# Reading a nanobody interface with a ribonuclease P protein

The starting design is a 122-residue nanobody that lays its three CDR loops and part of its framework across the protein component of ribonuclease P from Psychroflexus.

Target sequence: MSTQGFPKSEHLKSKKAIDELFLKKHSVKGYPIRLMFHQNEEESHKVGFVVPKRLIRLAVSRNKIKRQLREAYRLQKHHIEKLPPQNMMFVLIGKKPLSFQEIEACVLKCLTKLKVKADEKENHIK

Starting design: QVQLVESGGGLVQAGGSLRLSCAASGSIDSIDFMGWYRQAPGKQRELVAVILGDGTLYYADSVEGRSTISSDNAKNTVYLQLSSLKPEDTAVYYCNAFILEGGDDGDVADYWGQGTQVTVSS

Numbering runs sequentially along each chain, without an antibody scheme. Binder Phe33, Val50, Leu52 and Phe98 gather around target Phe22, while acidic binder residues pair with surrounding lysines and an arginine. All structures and outcomes here are computed, and none is confirmed by experiment. Each mutant alters the binder and is compared with the working design, the best so far.

## CDR2 and CDR3 across the target's face

Problem: Suppose we change glycine 55 to isoleucine, phenylalanine 98 to isoleucine and leucine 100 to glutamate. Gly55 grazes target Lys53, Phe98 rests on target Phe22 and Lys25, and Leu100 meets target Arg34 and Val91. What happens to binding?

Solution: It is predicted to weaken greatly, and no reliable pose emerges. Lost nonpolar packing is a plausible cause, though no single replacement can be blamed.

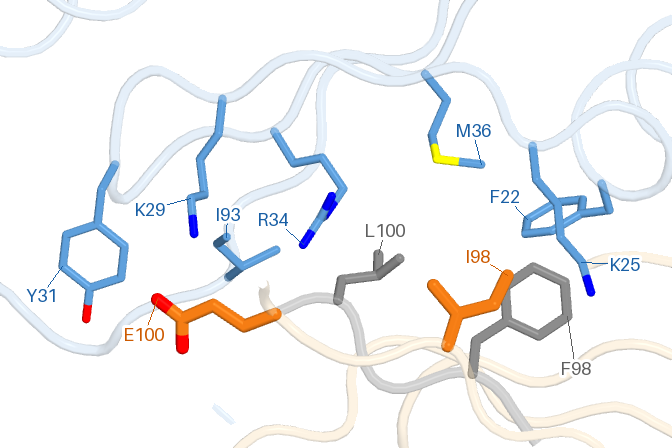
Leucine 100 to glutamate and phenylalanine 98 to isoleucine near target Phe22, Lys25 and Arg34, with old side chains gray, new ones orange and target residues blue. These views use one predicted model apiece and draw its polar contacts as dashes; the text goes by what most predictions agree on, which may be fewer bonds.

Problem: In brief, what is the expected effect of glycine 55 to arginine, beside target Lys53, with tyrosine 58 to glycine, where the ring lies against target Ile18?

Solution: Binding is expected to diminish, and the pose is uncertain. Arginine may repel the lysine, and glycine offers no side chain to cover Ile18.

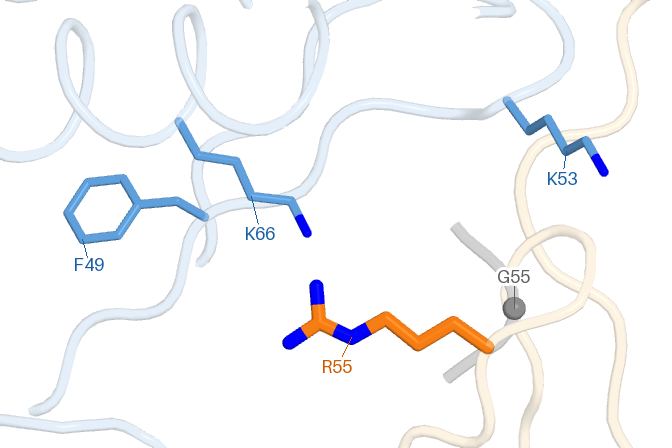
Glycine 55 to arginine, with target Phe49, Lys53 and Lys66.

Problem: True or false: leucine 57 to isoleucine, valine 108 to proline and alanine 109 to proline strengthen binding. Only Val108 has a steady partner, target Lys25.

Solution: False; predicted binding is essentially unchanged, so the starting design stays. Pro108 keeps that contact and the other two remain unengaged. Binder Glu101 gains a backbone hydrogen bond to target Lys29 without evident benefit.

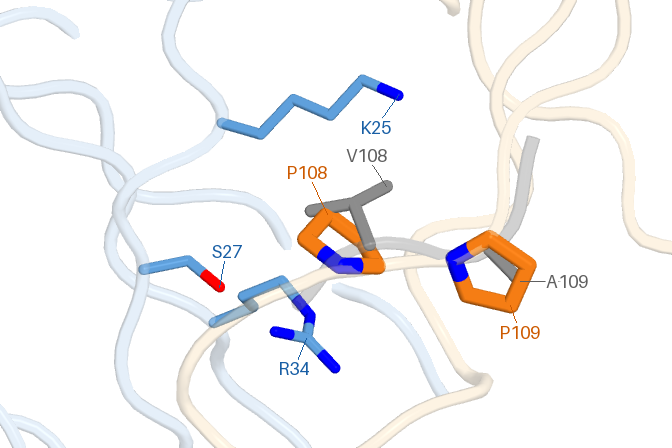
Valine 108 to proline and alanine 109 to proline, with target Lys25, Ser27 and Arg34.

Problem: Can glycine 55 to aspartate with aspartate 104 to glutamate be regarded as beneficial? The old residues only brush target Lys53 and Arg34, respectively.

Solution: Yes, modelled binding improves, and both replacements enter the working design. Asp55 forms a salt bridge with Lys53, while Glu104 gains a backbone hydrogen bond to Arg34 as binder Gly103 loses one. The new charge pair is the likelier explanation, although neither replacement is tested alone.

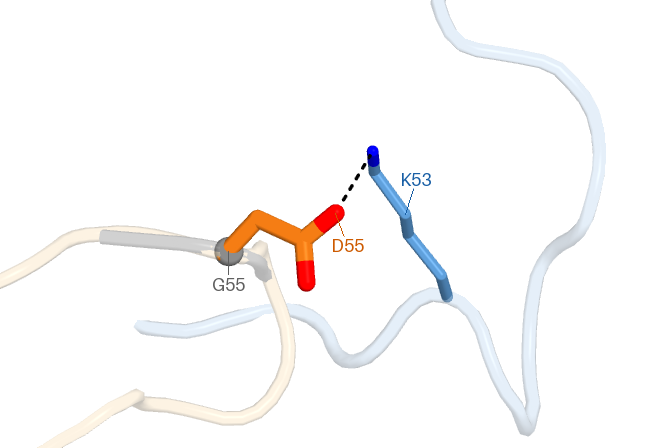
Glycine 55 to aspartate, with target Lys53.

## CDR3 and the target's basic side chains

Problem: Binder Val108 and Asp110 both lean on target Lys25, the aspartate forming a salt bridge. After valine 108 to glycine and aspartate 110 to tyrosine, does binding go down?

Solution: Yes, predicted binding falls sharply, leaving no dependable pose. Removing the charge while loosening the loop may release its hold on Lys25.

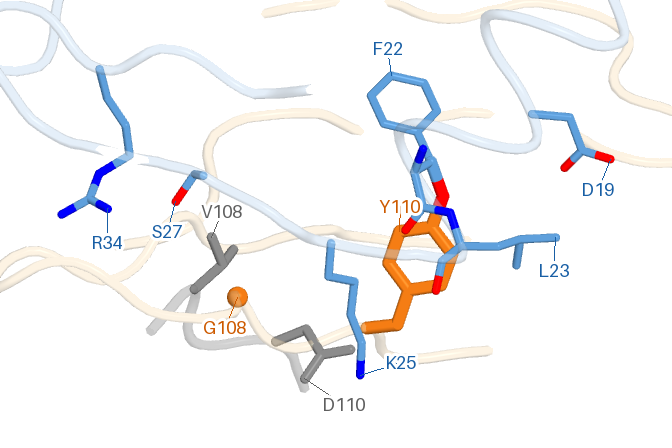
Aspartate 110 to tyrosine and valine 108 to glycine, with target Phe22, Leu23, Lys25 and Arg34.

Problem: In the working design, Glu101 forms a salt bridge with target Arg54. True or false: glutamate 101 to methionine costs some binding.

Solution: True, computed binding weakens. Methionine only skims target Lys29, Arg34, Arg54 and Ile93, suggesting that a neutral chain is a poor substitute for an acid in these basic surroundings.

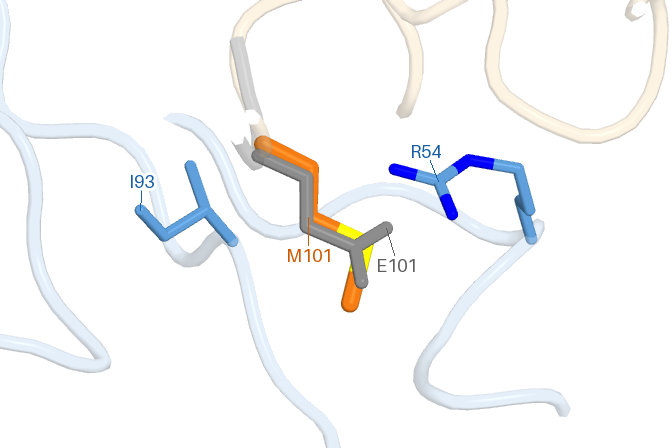
Glutamate 101 to methionine, with target Arg54 and Ile93.

Problem: Suppose we introduce serine 30 to glutamate, aspartate 55 to methionine and glutamate 101 to aspartate. Ser30 grazes target Arg54, while Asp55 and Glu101 pair with target Lys53 and Arg54. What follows?

Solution: Binding is predicted to weaken. Glu30 gains nothing, Met55 loses the salt bridge, and Asp101 turns to target Lys29, Tyr31 and Ile93. Binder Gly53 and Asp54 also lose polar contacts, so a loosened CDR2 may be responsible.

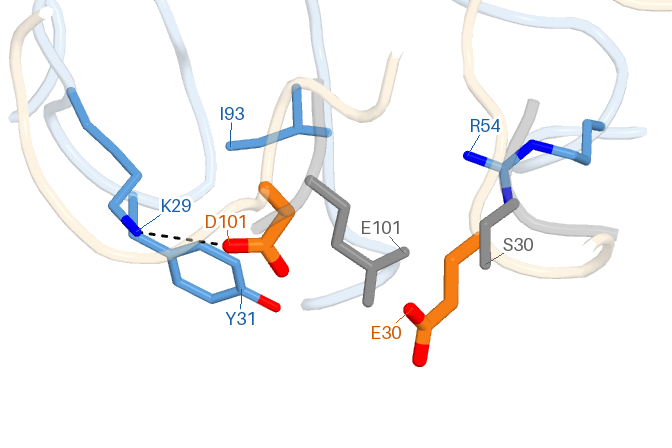
Glutamate 101 to aspartate and serine 30 to glutamate, with target Lys29, Tyr31, Arg54 and Ile93.

Problem: Binder Leu100 nestles against target Arg34, Met36 and Val91. What, briefly, should we expect from leucine 100 to lysine?

Solution: Binding is expected to diminish. The pose shifts, Lys100 makes only a backbone hydrogen bond to target Lys29, and binder Phe33 leaves Val91. This largely nonpolar patch probably accommodates a charge poorly.

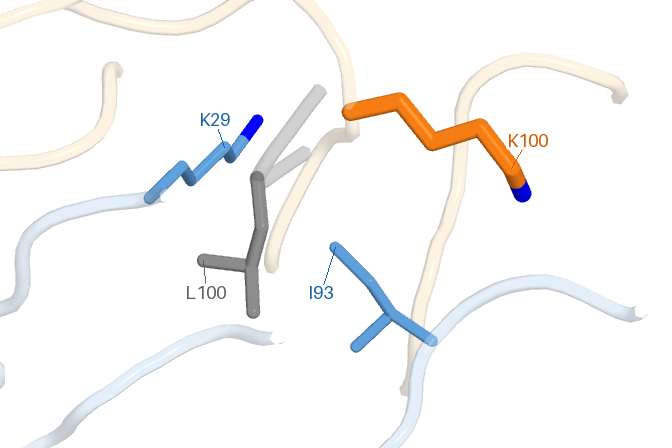
Leucine 100 to lysine near target Lys29 and Ile93, with the old binder overlaid on the new pose.

Problem: Binder Gly106 shares a backbone-to-backbone hydrogen bond with target Ser27. True or false: glycine 106 to serine strengthens binding.

Solution: False; modelled binding gets weaker. Serine loses that bond and only brushes target Ser27, Arg34 and Lys117. Glycine may permit a backbone shape that serine disfavors.

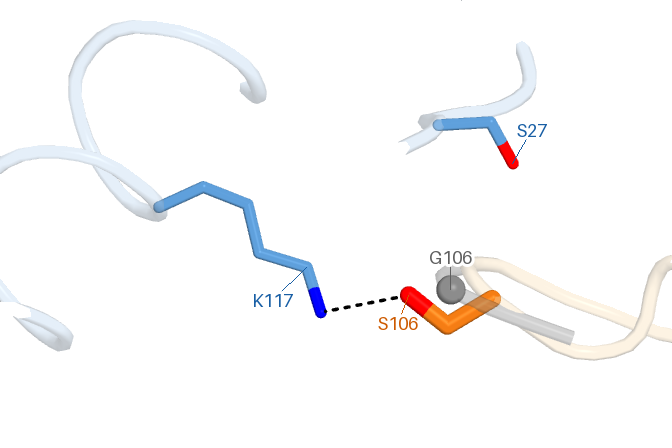
Glycine 106 to serine, with target Ser27 and Lys117.

## CDR2 near target Phe22 and Lys66

Problem: Binder Leu52 sits against target Phe22. Can leucine 52 to aspartate be considered beneficial?

Solution: No, it is predicted to be strongly detrimental. Asp52 leaves Phe22 and makes only glancing contact with target Val51, Pro52 and Lys53. Even on this basic target, the position seems to need hydrophobic packing.

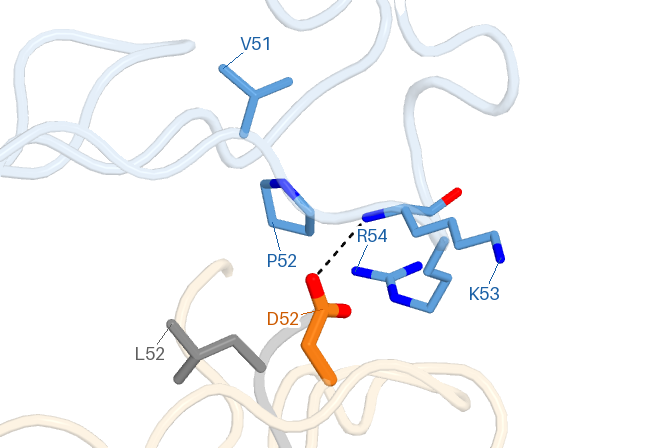
Leucine 52 to aspartate near target Val51, Pro52 and Lys53, with the old binder overlaid on the new pose.

Problem: Does binding drop after aspartate 54 to glutamine, tyrosine 59 to glutamine and leucine 100 to phenylalanine? Asp54 meets target Val50 and Lys66, Tyr59 grazes target Lys15, and Leu100 covers target Arg34, Met36 and Val91.

Solution: Yes, computed binding drops steeply. Gln54 loses its partners, Gln59 stays marginal, and Phe100 trades Val91 for target Ser27. The pose shifts and binder Asp55 loses its salt bridge. Lost charge, added bulk or both could be responsible.

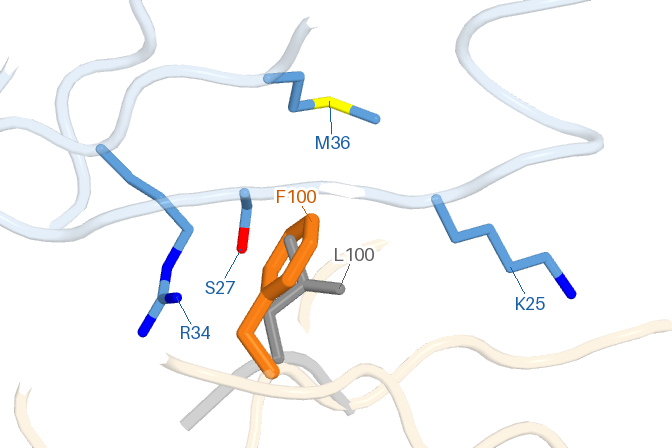
Leucine 100 to phenylalanine near target Ser27, Arg34 and Met36, with the old binder overlaid on the new pose.

## The loops around target Lys25, Arg34 and Lys53

Problem: True or false: valine 108 to proline alone, at the contact with target Lys25, costs some binding.

Solution: False; predicted binding improves, and Pro108 joins the working design. It now rests on target Arg34, while binder Asn96 hydrogen-bonds to Lys25 and binder Phe33 reaches target Met36. Proline may steady the loop. Its earlier neutral showing could reflect the accompanying replacements or the different working design.

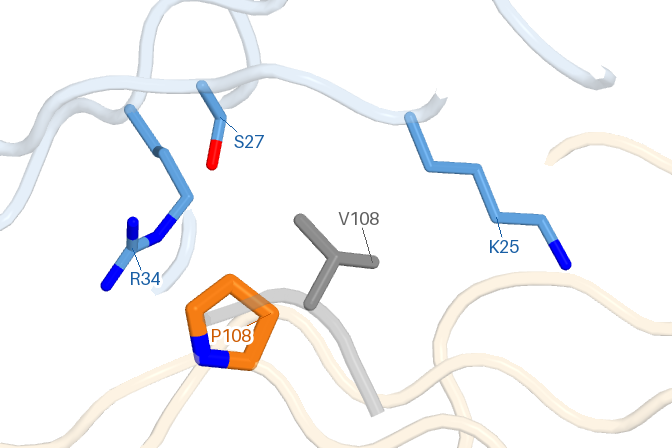
Valine 108 to proline, with target Lys25, Ser27 and Arg34.

Problem: Suppose we make glycine 53 to tyrosine, phenylalanine 98 to isoleucine and aspartate 110 to valine. Gly53 hydrogen-bonds to the backbone of target Lys53, Phe98 lies on target Lys25 and Met36, and Asp110 pairs with Lys25. How does binding respond?

Solution: It is expected to weaken greatly, and the mutant cannot be placed reliably. Tyrosine may crowd CDR2 while the other replacements undermine the Lys25 contacts.

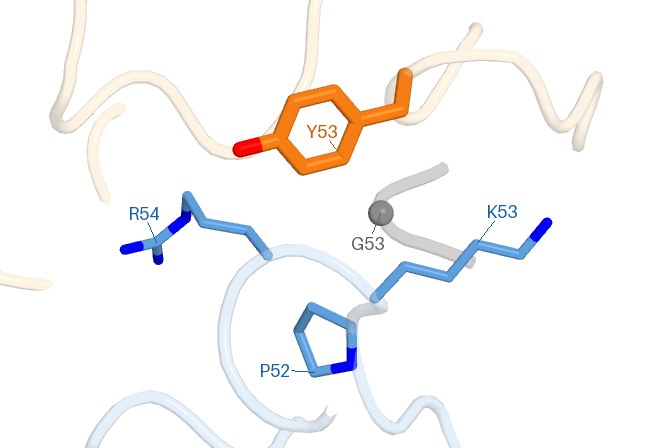
Glycine 53 to tyrosine near target Pro52, Lys53 and Arg54, with the mutant overlaid on the earlier pose.

Problem: Binder Gly103 makes a backbone hydrogen bond to target Lys29. In short, what does glycine 103 to isoleucine do?

Solution: It is expected to have little effect and is not kept. Ile103 has no lasting contact, but binder Glu101 gains a salt bridge with Lys29, which may compensate.

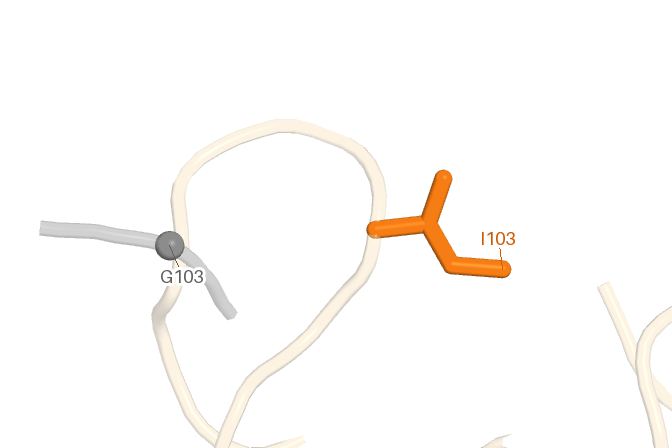
Glycine 103 to isoleucine, with the old binder overlaid on the new pose and no target residue near enough to draw.

Problem: True or false: threonine 56 to valine, aspartate 107 to glutamate and alanine 109 to tyrosine strengthen binding. Asp107 grazes target Arg34, and the others have no steady partner.

Solution: True, modelled binding improves, and all three are kept. Glu107 forms a salt bridge with target Lys117, while Val56 and Tyr109 stay unengaged. Binder Leu52 moves from target Phe22 to Pro52, binder Leu47 takes up Phe22, and binder Gly53 loses its backbone bond. Glutamate's longer reach is a plausible cause, but its share is not isolated.

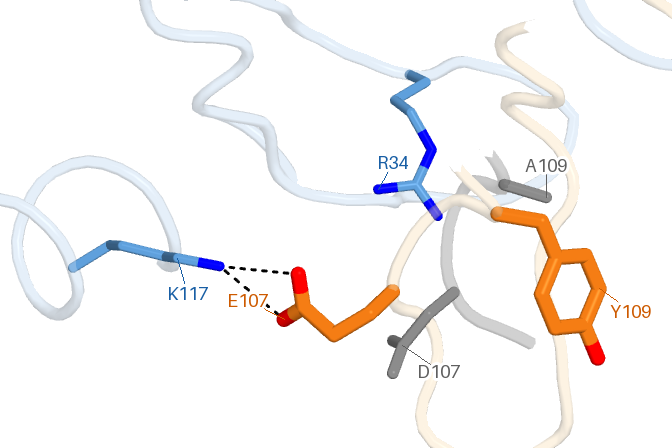
Aspartate 107 to glutamate and alanine 109 to tyrosine, with target Arg34 and Lys117.

## The whole interface

The best design carries Asp55, Val56, Glu104, Glu107, Pro108 and Tyr109, and is predicted to bind far better than the start.

Final design: QVQLVESGGGLVQAGGSLRLSCAASGSIDSIDFMGWYRQAPGKQRELVAVILGDDVLYYADSVEGRSTISSDNAKNTVYLQLSSLKPEDTAVYYCNAFILEGGEDGEPYDYWGQGTQVTVSS

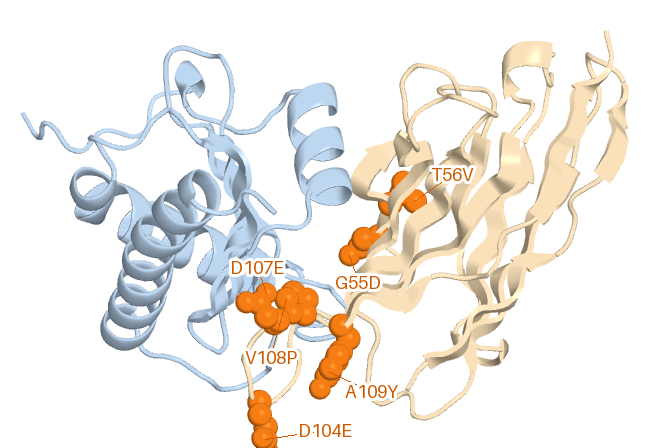
The final complex, with the target pale blue, the binder pale orange and side chains that differ from the start as orange spheres.

The predictions favor a hydrophobic center ringed by acids. Binder Phe33, Leu47 and Val50 cover target Phe22, while binder Leu52, Phe98 and Leu100 meet target Pro52, Met36 and Val91, respectively. Around them, binder Asp32, Asp55, Glu107 and Asp110 pair with target Arg54, Lys53, Lys117 and Lys25, and binder Asp61 and Glu64 share target Lys15. In CDR3, the predictions also favor glutamate at 101, glycine at 106 and proline at 108.

They disfavor exchanging Leu52 or Leu100 for a charged residue and, on the less direct evidence of combined replacements, removing Phe98 or the acids at 54, 55 and 110. Negative charge appears useful where it reaches a basic partner without giving up nonpolar packing.